Client: The target is a DUF1543 domain-containing protein from Chlamydiota.

Target sequence: MDKKLFAVYLGGRAERCNIELHDVVFVIGESLKSTYEHLRKKWFGSLKNLHIDAYIHLQHVDGYEIHLSKDRMLQEDSAKKLYFINLGAYKGTDFMEYHQNVFYVSSSSAEAIKRAKSELCAGMDQVHKDDAILIKKASHSIDYDVDDIFELAQVDEYYISLKMCPDISNSIPVPKYIKLS

Starting minibinder sequence: SDAERRRRLYEYYRRQIAQEAERYGNGDLERYYNRRLDRAYNSIDDDDELDRFMPRLGRKMRRQFRMMRPR

The predicted pose of the binder on its target:
């Protein structure tokens, strides 16, 4: 039947962690529930208390529709690529690092990174928007930049291709706590 | 060549992750950072951006292994 691409925000623990950790994983299935065993396999830590915090059925990004095929030849038009970007920031004296996750369609990783910094830092401290504003250094290095970027060209045995589909808004996250343990 | 330099950069950080994982006995964290390394290496097509990204990843990785070291 129709296969769906999911981006899944997982929460759980790993050995010797004092606080909960999170990761974003990508899975394919006919429904979210059909992906739970793959989610457990893709989680890097303990299965105890593993859960979903949110998910996205990724169908539309930036006026493009996402198509899945086991045939790599359908991926021929590579002028545009689907990117996932995680950006990190600090806000004032808060004892945490803030993160933002986005999906972009871009022609290159450089373009995607530049856009992420411009768009995602607009709602944070001025520190990230301007890059030039000096932040008082902590006792170890502070990273204000892209923490993770990767192209979603293939997930498992499926190749991802993009078909222009203007006037359809981006897929949106569904915040939902689901135990996987 | 540029391809060789890029591959040597990847292999260097792959070895660094393995060394920290052996030093601190943490296979979960090793798997986590290997996945992050592979994703970045395959996705960042600009060599200057990769040269900036990889040391940053390395510093975060070493810090986290130390913070999660055995008692």
């Amino acid at each position: 039947m129709d296969k769906k691409l999911f981006a899944v925000y997982l929460g759980g623990r790993a050995e010797r962690c004092n606080i909960e950790l999170h990761d974003v994983v990508f899975v394919i299935g006919e429904s979210l529930k059909s992906t739970y065993e793959h989610l457990r396999k893709k989680w890097f830590g303990s299965l105890k208390n593993l859960h979903i915090d949110a998910y996205i059925h990724l169908q539309h990004v930036d006026g493009y529709e996402i198509h899945l095929s086991k045939d790599r030849m359908l991926q021929e038009d590579s002028a545009k690529k689907l990117y996932f970007i995680n950006l990190g920031a600090y806000k004032g004296t808060d004892f945490m690092e803030y993160h933002q996750n986005v999906f972009y369609v871009s022609s290159s990783s450089a373009e995607a990174i530049k856009r992420a910094k411009s768009e995602l830092c607009a709602g944070m401290d001025q520190v990230h928007k301007d890059d030039a504003i000096l932040i008082k250094k902590a006792s170890h290095s502070i990273d204000y930049d892209v923490d993770d970027i990767f192209e979603l060209a293939q997930v498992d045995e499926y190749y991802i291709s993009l078909k222009m589909c203007p006037d359809i808004s981006n897929s949106i996250p569904v915040p939902k706590y689901i135990k996987l343990s | 060549s540029d391809a060789e330099r890029r591959r040597r950069l990847y292999e260097y950080y792959r070895r660094q992750i393995a060394q920290e994982a052996e030093r601190y006995g943490n296979g979960d964290l090793e798997r986590y950072y290997n996945r992050r390394l592979d994703r970045a290496y395959n996705s960042i097509d600009d060599d200057d951006e990769l040269d900036r990204f990889m040391p940053r990843l390395g510093r975060k990785m070493r810090r986290q292994f130390r913070m999660m070291r055995p008692r």

The structures and binding outcomes discussed here all come from computation, not measurement.

What happens if the binder's Gln64, in helix 3, is changed to Met?

Consultant: Gln64 to Met is predicted to impair binding. The glutamine has no lasting contact with the target, yet with methionine the binder cannot be placed reliably. No lost interaction explains this, and the starting design remains the parent.

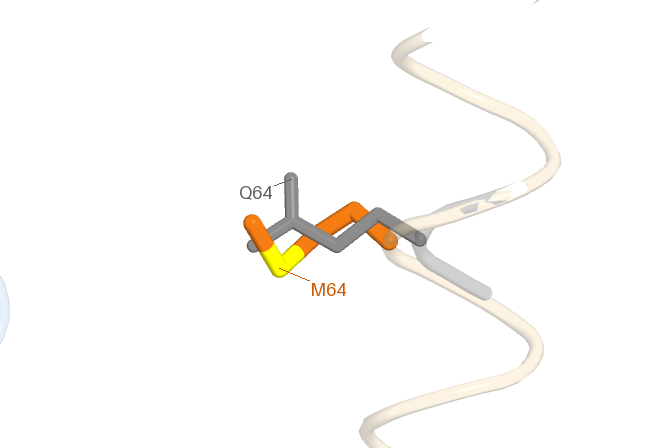
Gln64 to Met, with no target residue near enough to draw; close-ups show the old side chain in gray, the new one in orange and target residues in blue. In every panel, a dashed line is a polar contact in that particular model; the text counts only contacts that most of the models share.

Client: What about Asp45 to Thr, in the loop between helices 2 and 3?

Consultant: This variant is predicted to bind more weakly. Asp45 hydrogen-bonds with the target's Ser109, and the threonine variant has no dependable bound arrangement. Threonine is branched and uncharged, so it may be a poor substitute for a short carboxylate at this spot.

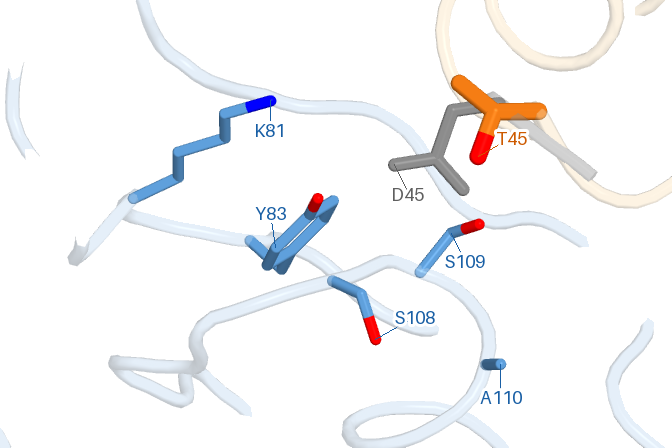
Asp45 to Thr, with target residues Lys81, Tyr83 and Ser109.

Client: And Arg63 to His, in helix 3?

Consultant: The mutation is predicted to be harmful. Arg63 makes no consistent target contact in this parent, and the histidine variant's position on the target is uncertain, so the contacts offer no explanation.

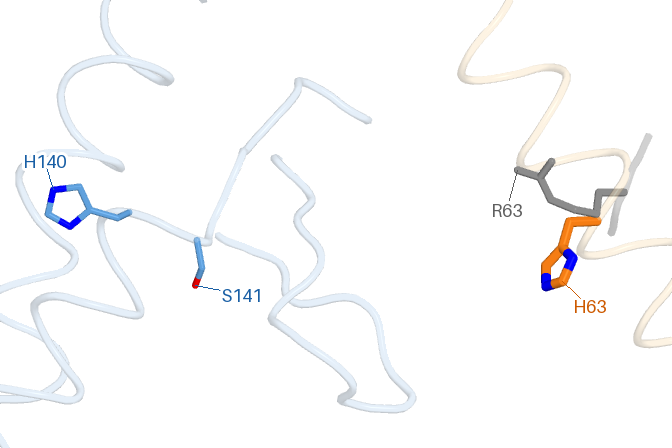
Arg63 to His, with target residues His140 and Ser141.

Client: How does Ile44 to Arg fare, in the loop after helix 2?

Consultant: It is predicted to destabilize the complex. Ile44 rests against the target's Ile149, whereas with arginine no convincing binding mode emerges. A long, charged side chain probably cannot replace that contact between two hydrophobic residues.

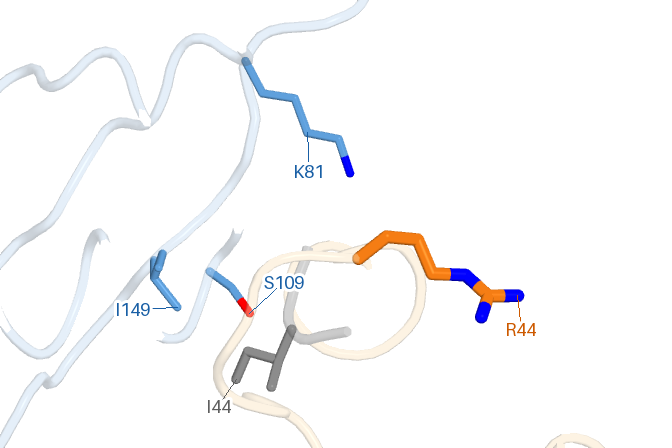
Ile44 to Arg, with target residues Lys81, Ser109 and Ile149.

Client: What does Glu20 to Ala do in helix 1?

Consultant: It is predicted to improve binding greatly, and this variant becomes the parent. Neither side chain engages the target, but contacts shift elsewhere. The binder's Leu29 now meets the target's Cys17, Arg35 lies against the target's Phe44, and Arg39 forms a salt bridge with the target's Asp23. Near the binder's tail, Met68 and Pro70 let go of the target's Cys17 and Arg16, respectively. Alanine favors helices and may help the binder settle differently, though that is an inference.

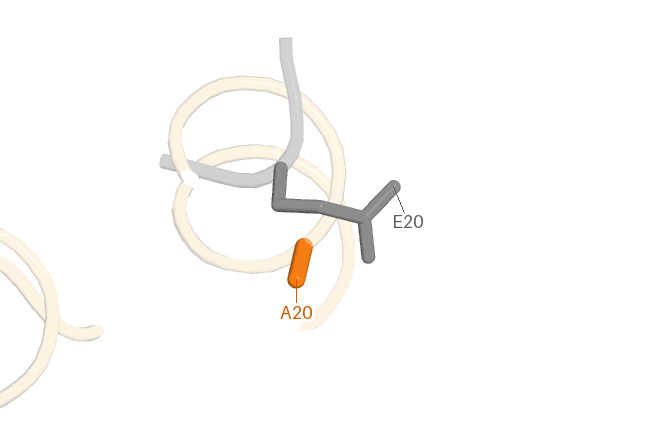
Glu20 to Ala, with no target residue close enough to show.

Client: With Ala20 in place, what about Glu49 to Leu, in helix 3?

Consultant: That is predicted to be strongly deleterious. Glu49 lies against the target's Ile113, and leucine touches both Ile113 and Ala110, which looks like a good hydrophobic match. However, the binder's Arg39 loses its salt bridge to the target's Asp23, and Arg36 its hydrogen bond to the target's Asp147 backbone. New salt bridges from the binder's Arg35 and Arg36 apparently do not compensate.

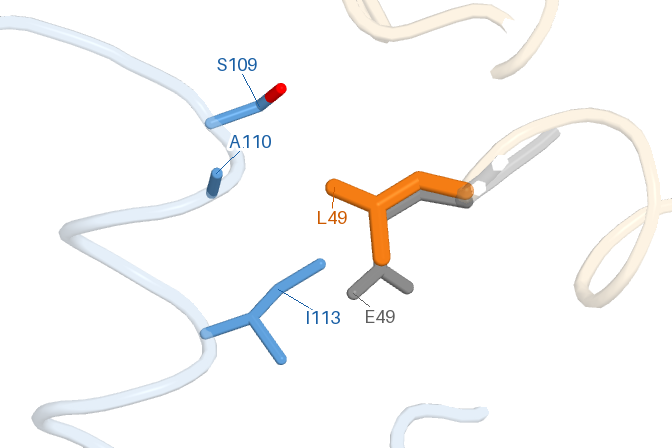
Glu49 to Leu, with target residues Ser109, Ala110 and Ile113.

Client: And Glu49 to Val?

Consultant: Valine is also predicted to bind much more weakly. In place of the glutamate's contact with the target's Ile113, there is no trustworthy placement at all. Valine is a poor helix former, but leucine is a good one, so their shared loss of a charged, polar tip is the likelier cause.

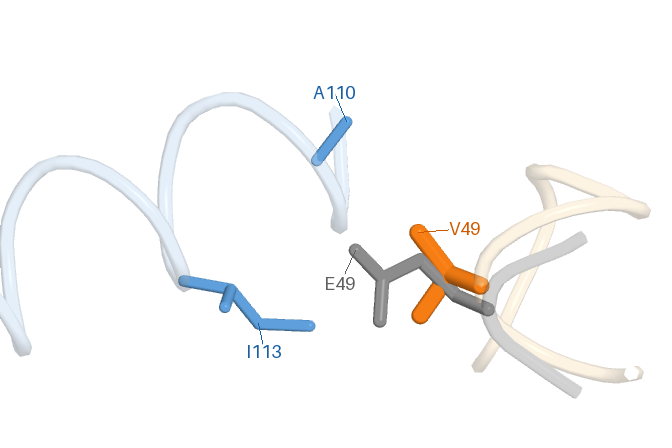
Glu49 to Val, with target residues Ala110 and Ile113.

Client: What comes of Glu22 to Arg, in helix 1?

Consultant: This mutation is predicted to be beneficial, and it joins Ala20 in the parent. Neither residue holds a contact with the target, and the only change elsewhere is the loss of a hydrogen bond from the binder's Arg63 to the target's Tyr90. The contacts therefore don't explain the gain. Extra positive charge might suit the acidic target surface from a distance.

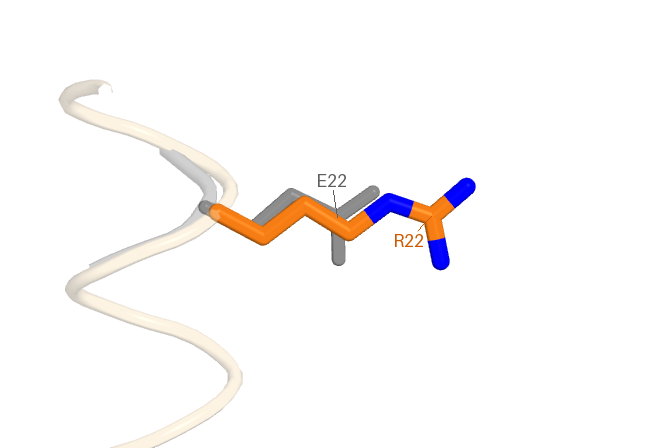
Glu22 to Arg, with no target residue in drawing range.

Client: What about Met68 to Gln, in the binder's tail?

Consultant: The prediction is that it impairs binding. In this parent Met68 leans on the target's Arg16. Glutamine keeps that contact and adds a hydrogen bond, while the binder's Arg36 gives up touching the target's Asp147 and forms a salt bridge with Asp148. A hydrogen bond to an exposed arginine competes with water, so it may be worth less than methionine's nonpolar contact.

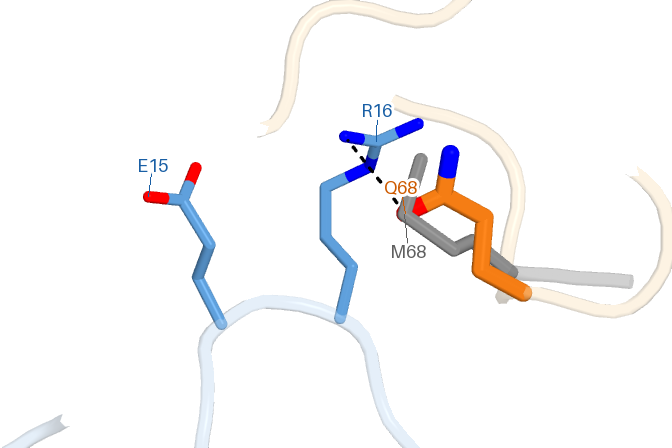
Met68 to Gln, with target residues Glu15 and Arg16.

Client: How does Glu49 to Leu behave now that the parent carries Arg22?

Consultant: It is again predicted to be very harmful. Glu49 here touches the target's Ala110 and Ile113, and the leucine variant finds no reliable seat on the target. Seeing this in a second parent supports the idea that hydrophobic neighbors alone do not make this a site for a hydrophobic residue.

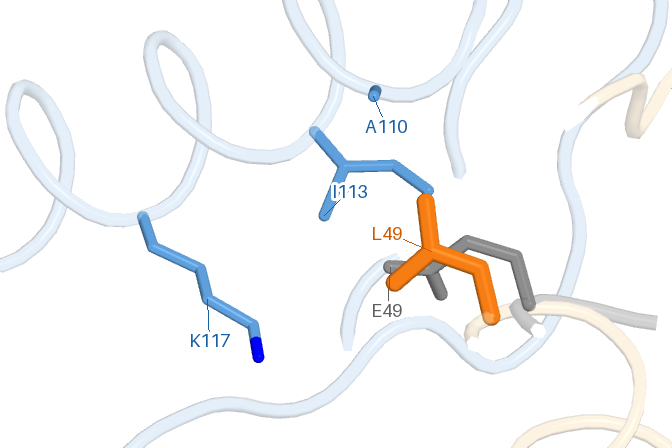
Glu49 to Leu, with target residues Ala110, Ile113 and Lys117.

Client: And Ala40 to Gly, in helix 2?

Consultant: The variant is predicted to bind more tightly, so Gly40 is carried forward. Both residues only graze the target's Ile149. Nearby, the binder's Arg35 and Arg36 gain salt bridges to the target's Asp23. Arg36 also moves from the target's Asp147 to Asp148, and Arg35 leaves the target's Phe44. Glycine usually costs helix stability, but removing the methyl group may give helix 2 room to bring its arginines toward Asp23.

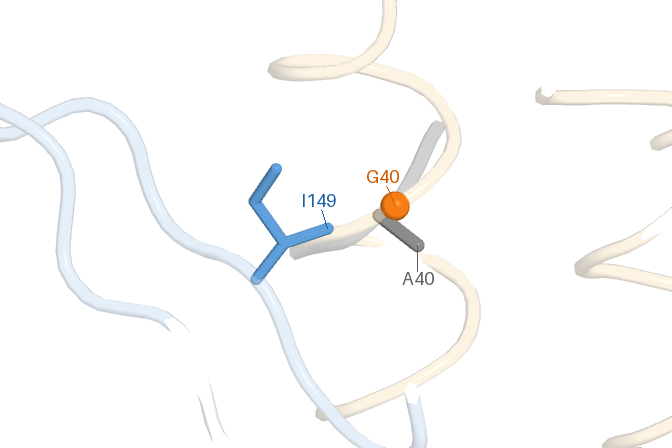
Ala40 to Gly, with target residue Ile149.

Client: What is the effect of Arg52 to Gln, in helix 3?

Consultant: Arg52 to Gln is predicted to destabilize the complex. The arginine sits near the target's like-charged Lys117 but forms a salt bridge with its Asp145, which glutamine merely brushes. The binder's Tyr32 gains contacts, while Arg36 loses the target's Asp23 and Phe53 loses the target's Val146. The salt bridge seems to be worth more than relief from the repulsion.

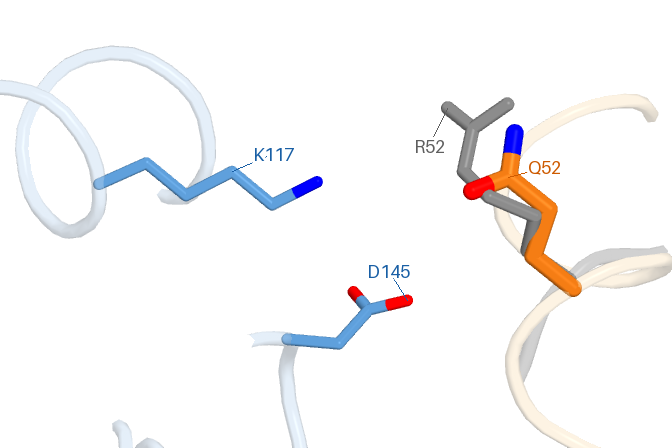
Arg52 to Gln, with target residues Lys117 and Asp145.

Client: What about Lys60 to Tyr, further along that helix?

Consultant: It is predicted to impair binding severely. Lys60 forms salt bridges with the target's Glu97 and Asp147, and with tyrosine the binder's placement becomes unreliable. A bulky, neutral ring cannot balance those carboxylates, which probably accounts for the loss.

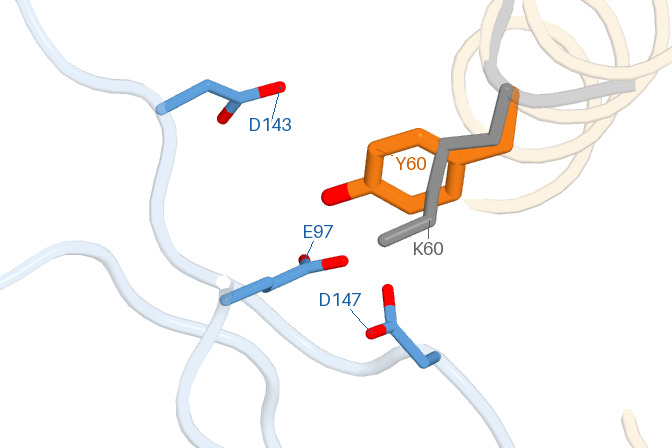
Lys60 to Tyr, with target residues Glu97, Asp143 and Asp147.

Client: How does Gln64 to Leu do, in helix 3?

Consultant: This variant is predicted to bind far more weakly. Gln64 now just skims the target's Cys17 and Leu21, and leucine makes fuller contact with Leu21. Despite some gains elsewhere, the binder's Gly25 loses its backbone hydrogen bond to the target's Arg16, and Asp28 loses its hold on the target's Ala14 and Glu15. A nonpolar residue here may shift the binder against that target loop, which could also apply to the earlier methionine.

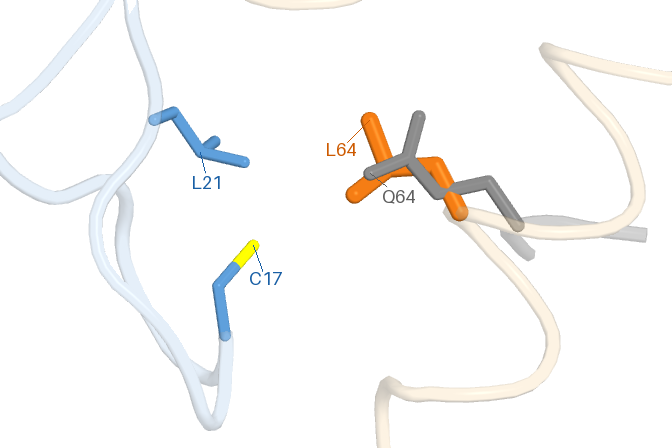
Gln64 to Leu, with target residues Cys17 and Leu21.

Client: And Asp46 to Glu, in the loop before helix 3?

Consultant: The mutation is predicted to be deleterious. Asp46 hardly reaches the target's Ser109 and Ala110, while the longer glutamate hydrogen-bonds to both. Meanwhile, the binder's Arg36 trades the target's Asp23 and Asp148 for the Asp147 backbone, and Arg39 loses a hydrogen bond to the target's Val24 backbone. The local gain may come at the expense of helix 2.

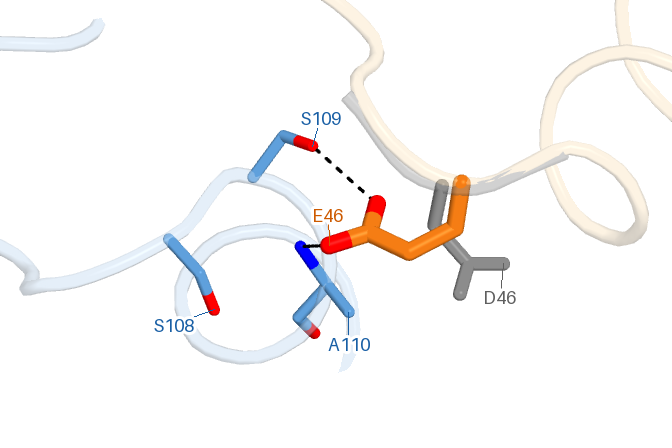
Asp46 to Glu, with target residues Ser108, Ser109 and Ala110.

Client: What about Asp45 to Glu, next door?

Consultant: Weaker binding is predicted. Asp45 now has a salt bridge to the target's Lys81 as well as hydrogen bonds to Ser109. Glutamate keeps the bridge and the bonds involving backbone, and reaches the target's Tyr83 and Ser108, but it also approaches the target's like-charged Glu151. The binder's Arg36 and Arg39 change just as in the previous variant. Taken with threonine, this suggests that both the charge and the length of aspartate matter.

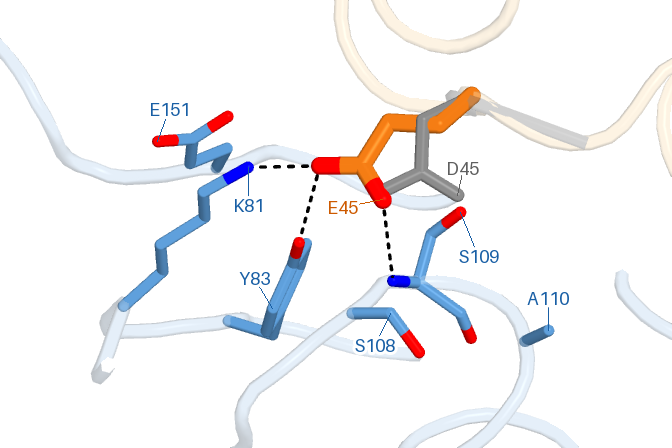
Asp45 to Glu, with target residues Lys81, Tyr83, Ser109 and Glu151.

Client: What happens with Leu57 to Phe, in helix 3?

Consultant: It is predicted to destabilize the complex substantially. Neither side chain has a stable target contact. The binder's Asp28 slips off the target's Ala14, while its Tyr32, Arg36 and Glu49 gain contacts, which hardly explains so large a drop. The bigger ring may disturb how the binder's own helices fit together.

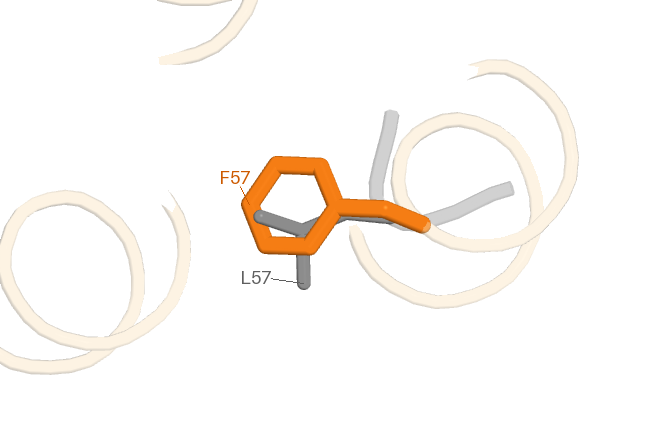
Leu57 to Phe, with no target residue close enough to appear.

Client: Which design comes out best overall?

Consultant: The one combining Glu20 to Ala, Glu22 to Arg and Ala40 to Gly. It is predicted to bind much more tightly than the starting design, with a confidently modelled interface.

Final sequence: SDAERRRRLYEYYRRQIAQAARRYGNGDLERYYNRRLDRGYNSIDDDDELDRFMPRLGRKMRRQFRMMRPR

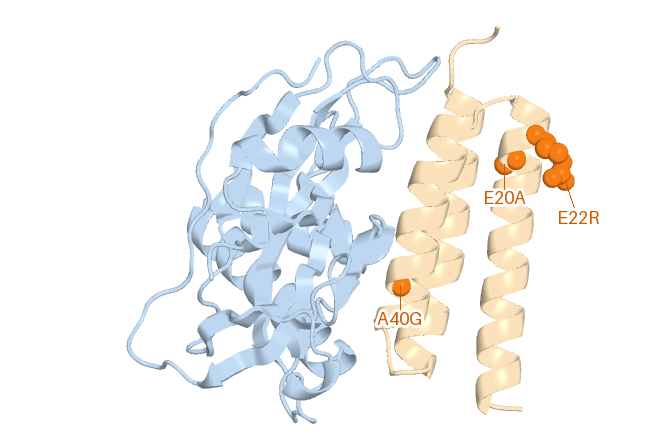
The final complex, with the target in pale blue, the binder in pale orange and the side chains that differ from the start as orange spheres.

Client: So what does this target want from a binder?

Consultant: The predictions favor long, positively charged side chains facing its acidic residues. On binder helix 2, Arg35, Arg36 and Arg39 converge on the target's Asp23, with Arg39 also reaching Asp148. On helix 3, Arg52 pairs with the target's Asp145, while Arg56 and Lys60 engage its Glu97 and Asp147.

Nonpolar contacts accompany these charges: the binder's Leu29, Tyr32, Ile44 and Phe53 meet the target's Cys17, Phe44, Ile149 and Val146, respectively. The binder's Tyr24, Gly25 and Arg69 hold the target's Arg16 through backbone hydrogen bonds. Of the residues tried, short aspartates are favored at binder positions 45 and 46, glutamate at 49 and glutamine at 64. The predicted gains come from positions with little or no direct contact: small residues at 20 and 40, and arginine at 22.

The predictions argue against removing the positive charge at 52 or 60, putting arginine at 44, placing hydrophobic residues at 49 or 64, and adding bulk at 57. They also discourage chasing a new local contact when it loosens the helix 2 arginines or the grip on the target's Arg16 loop.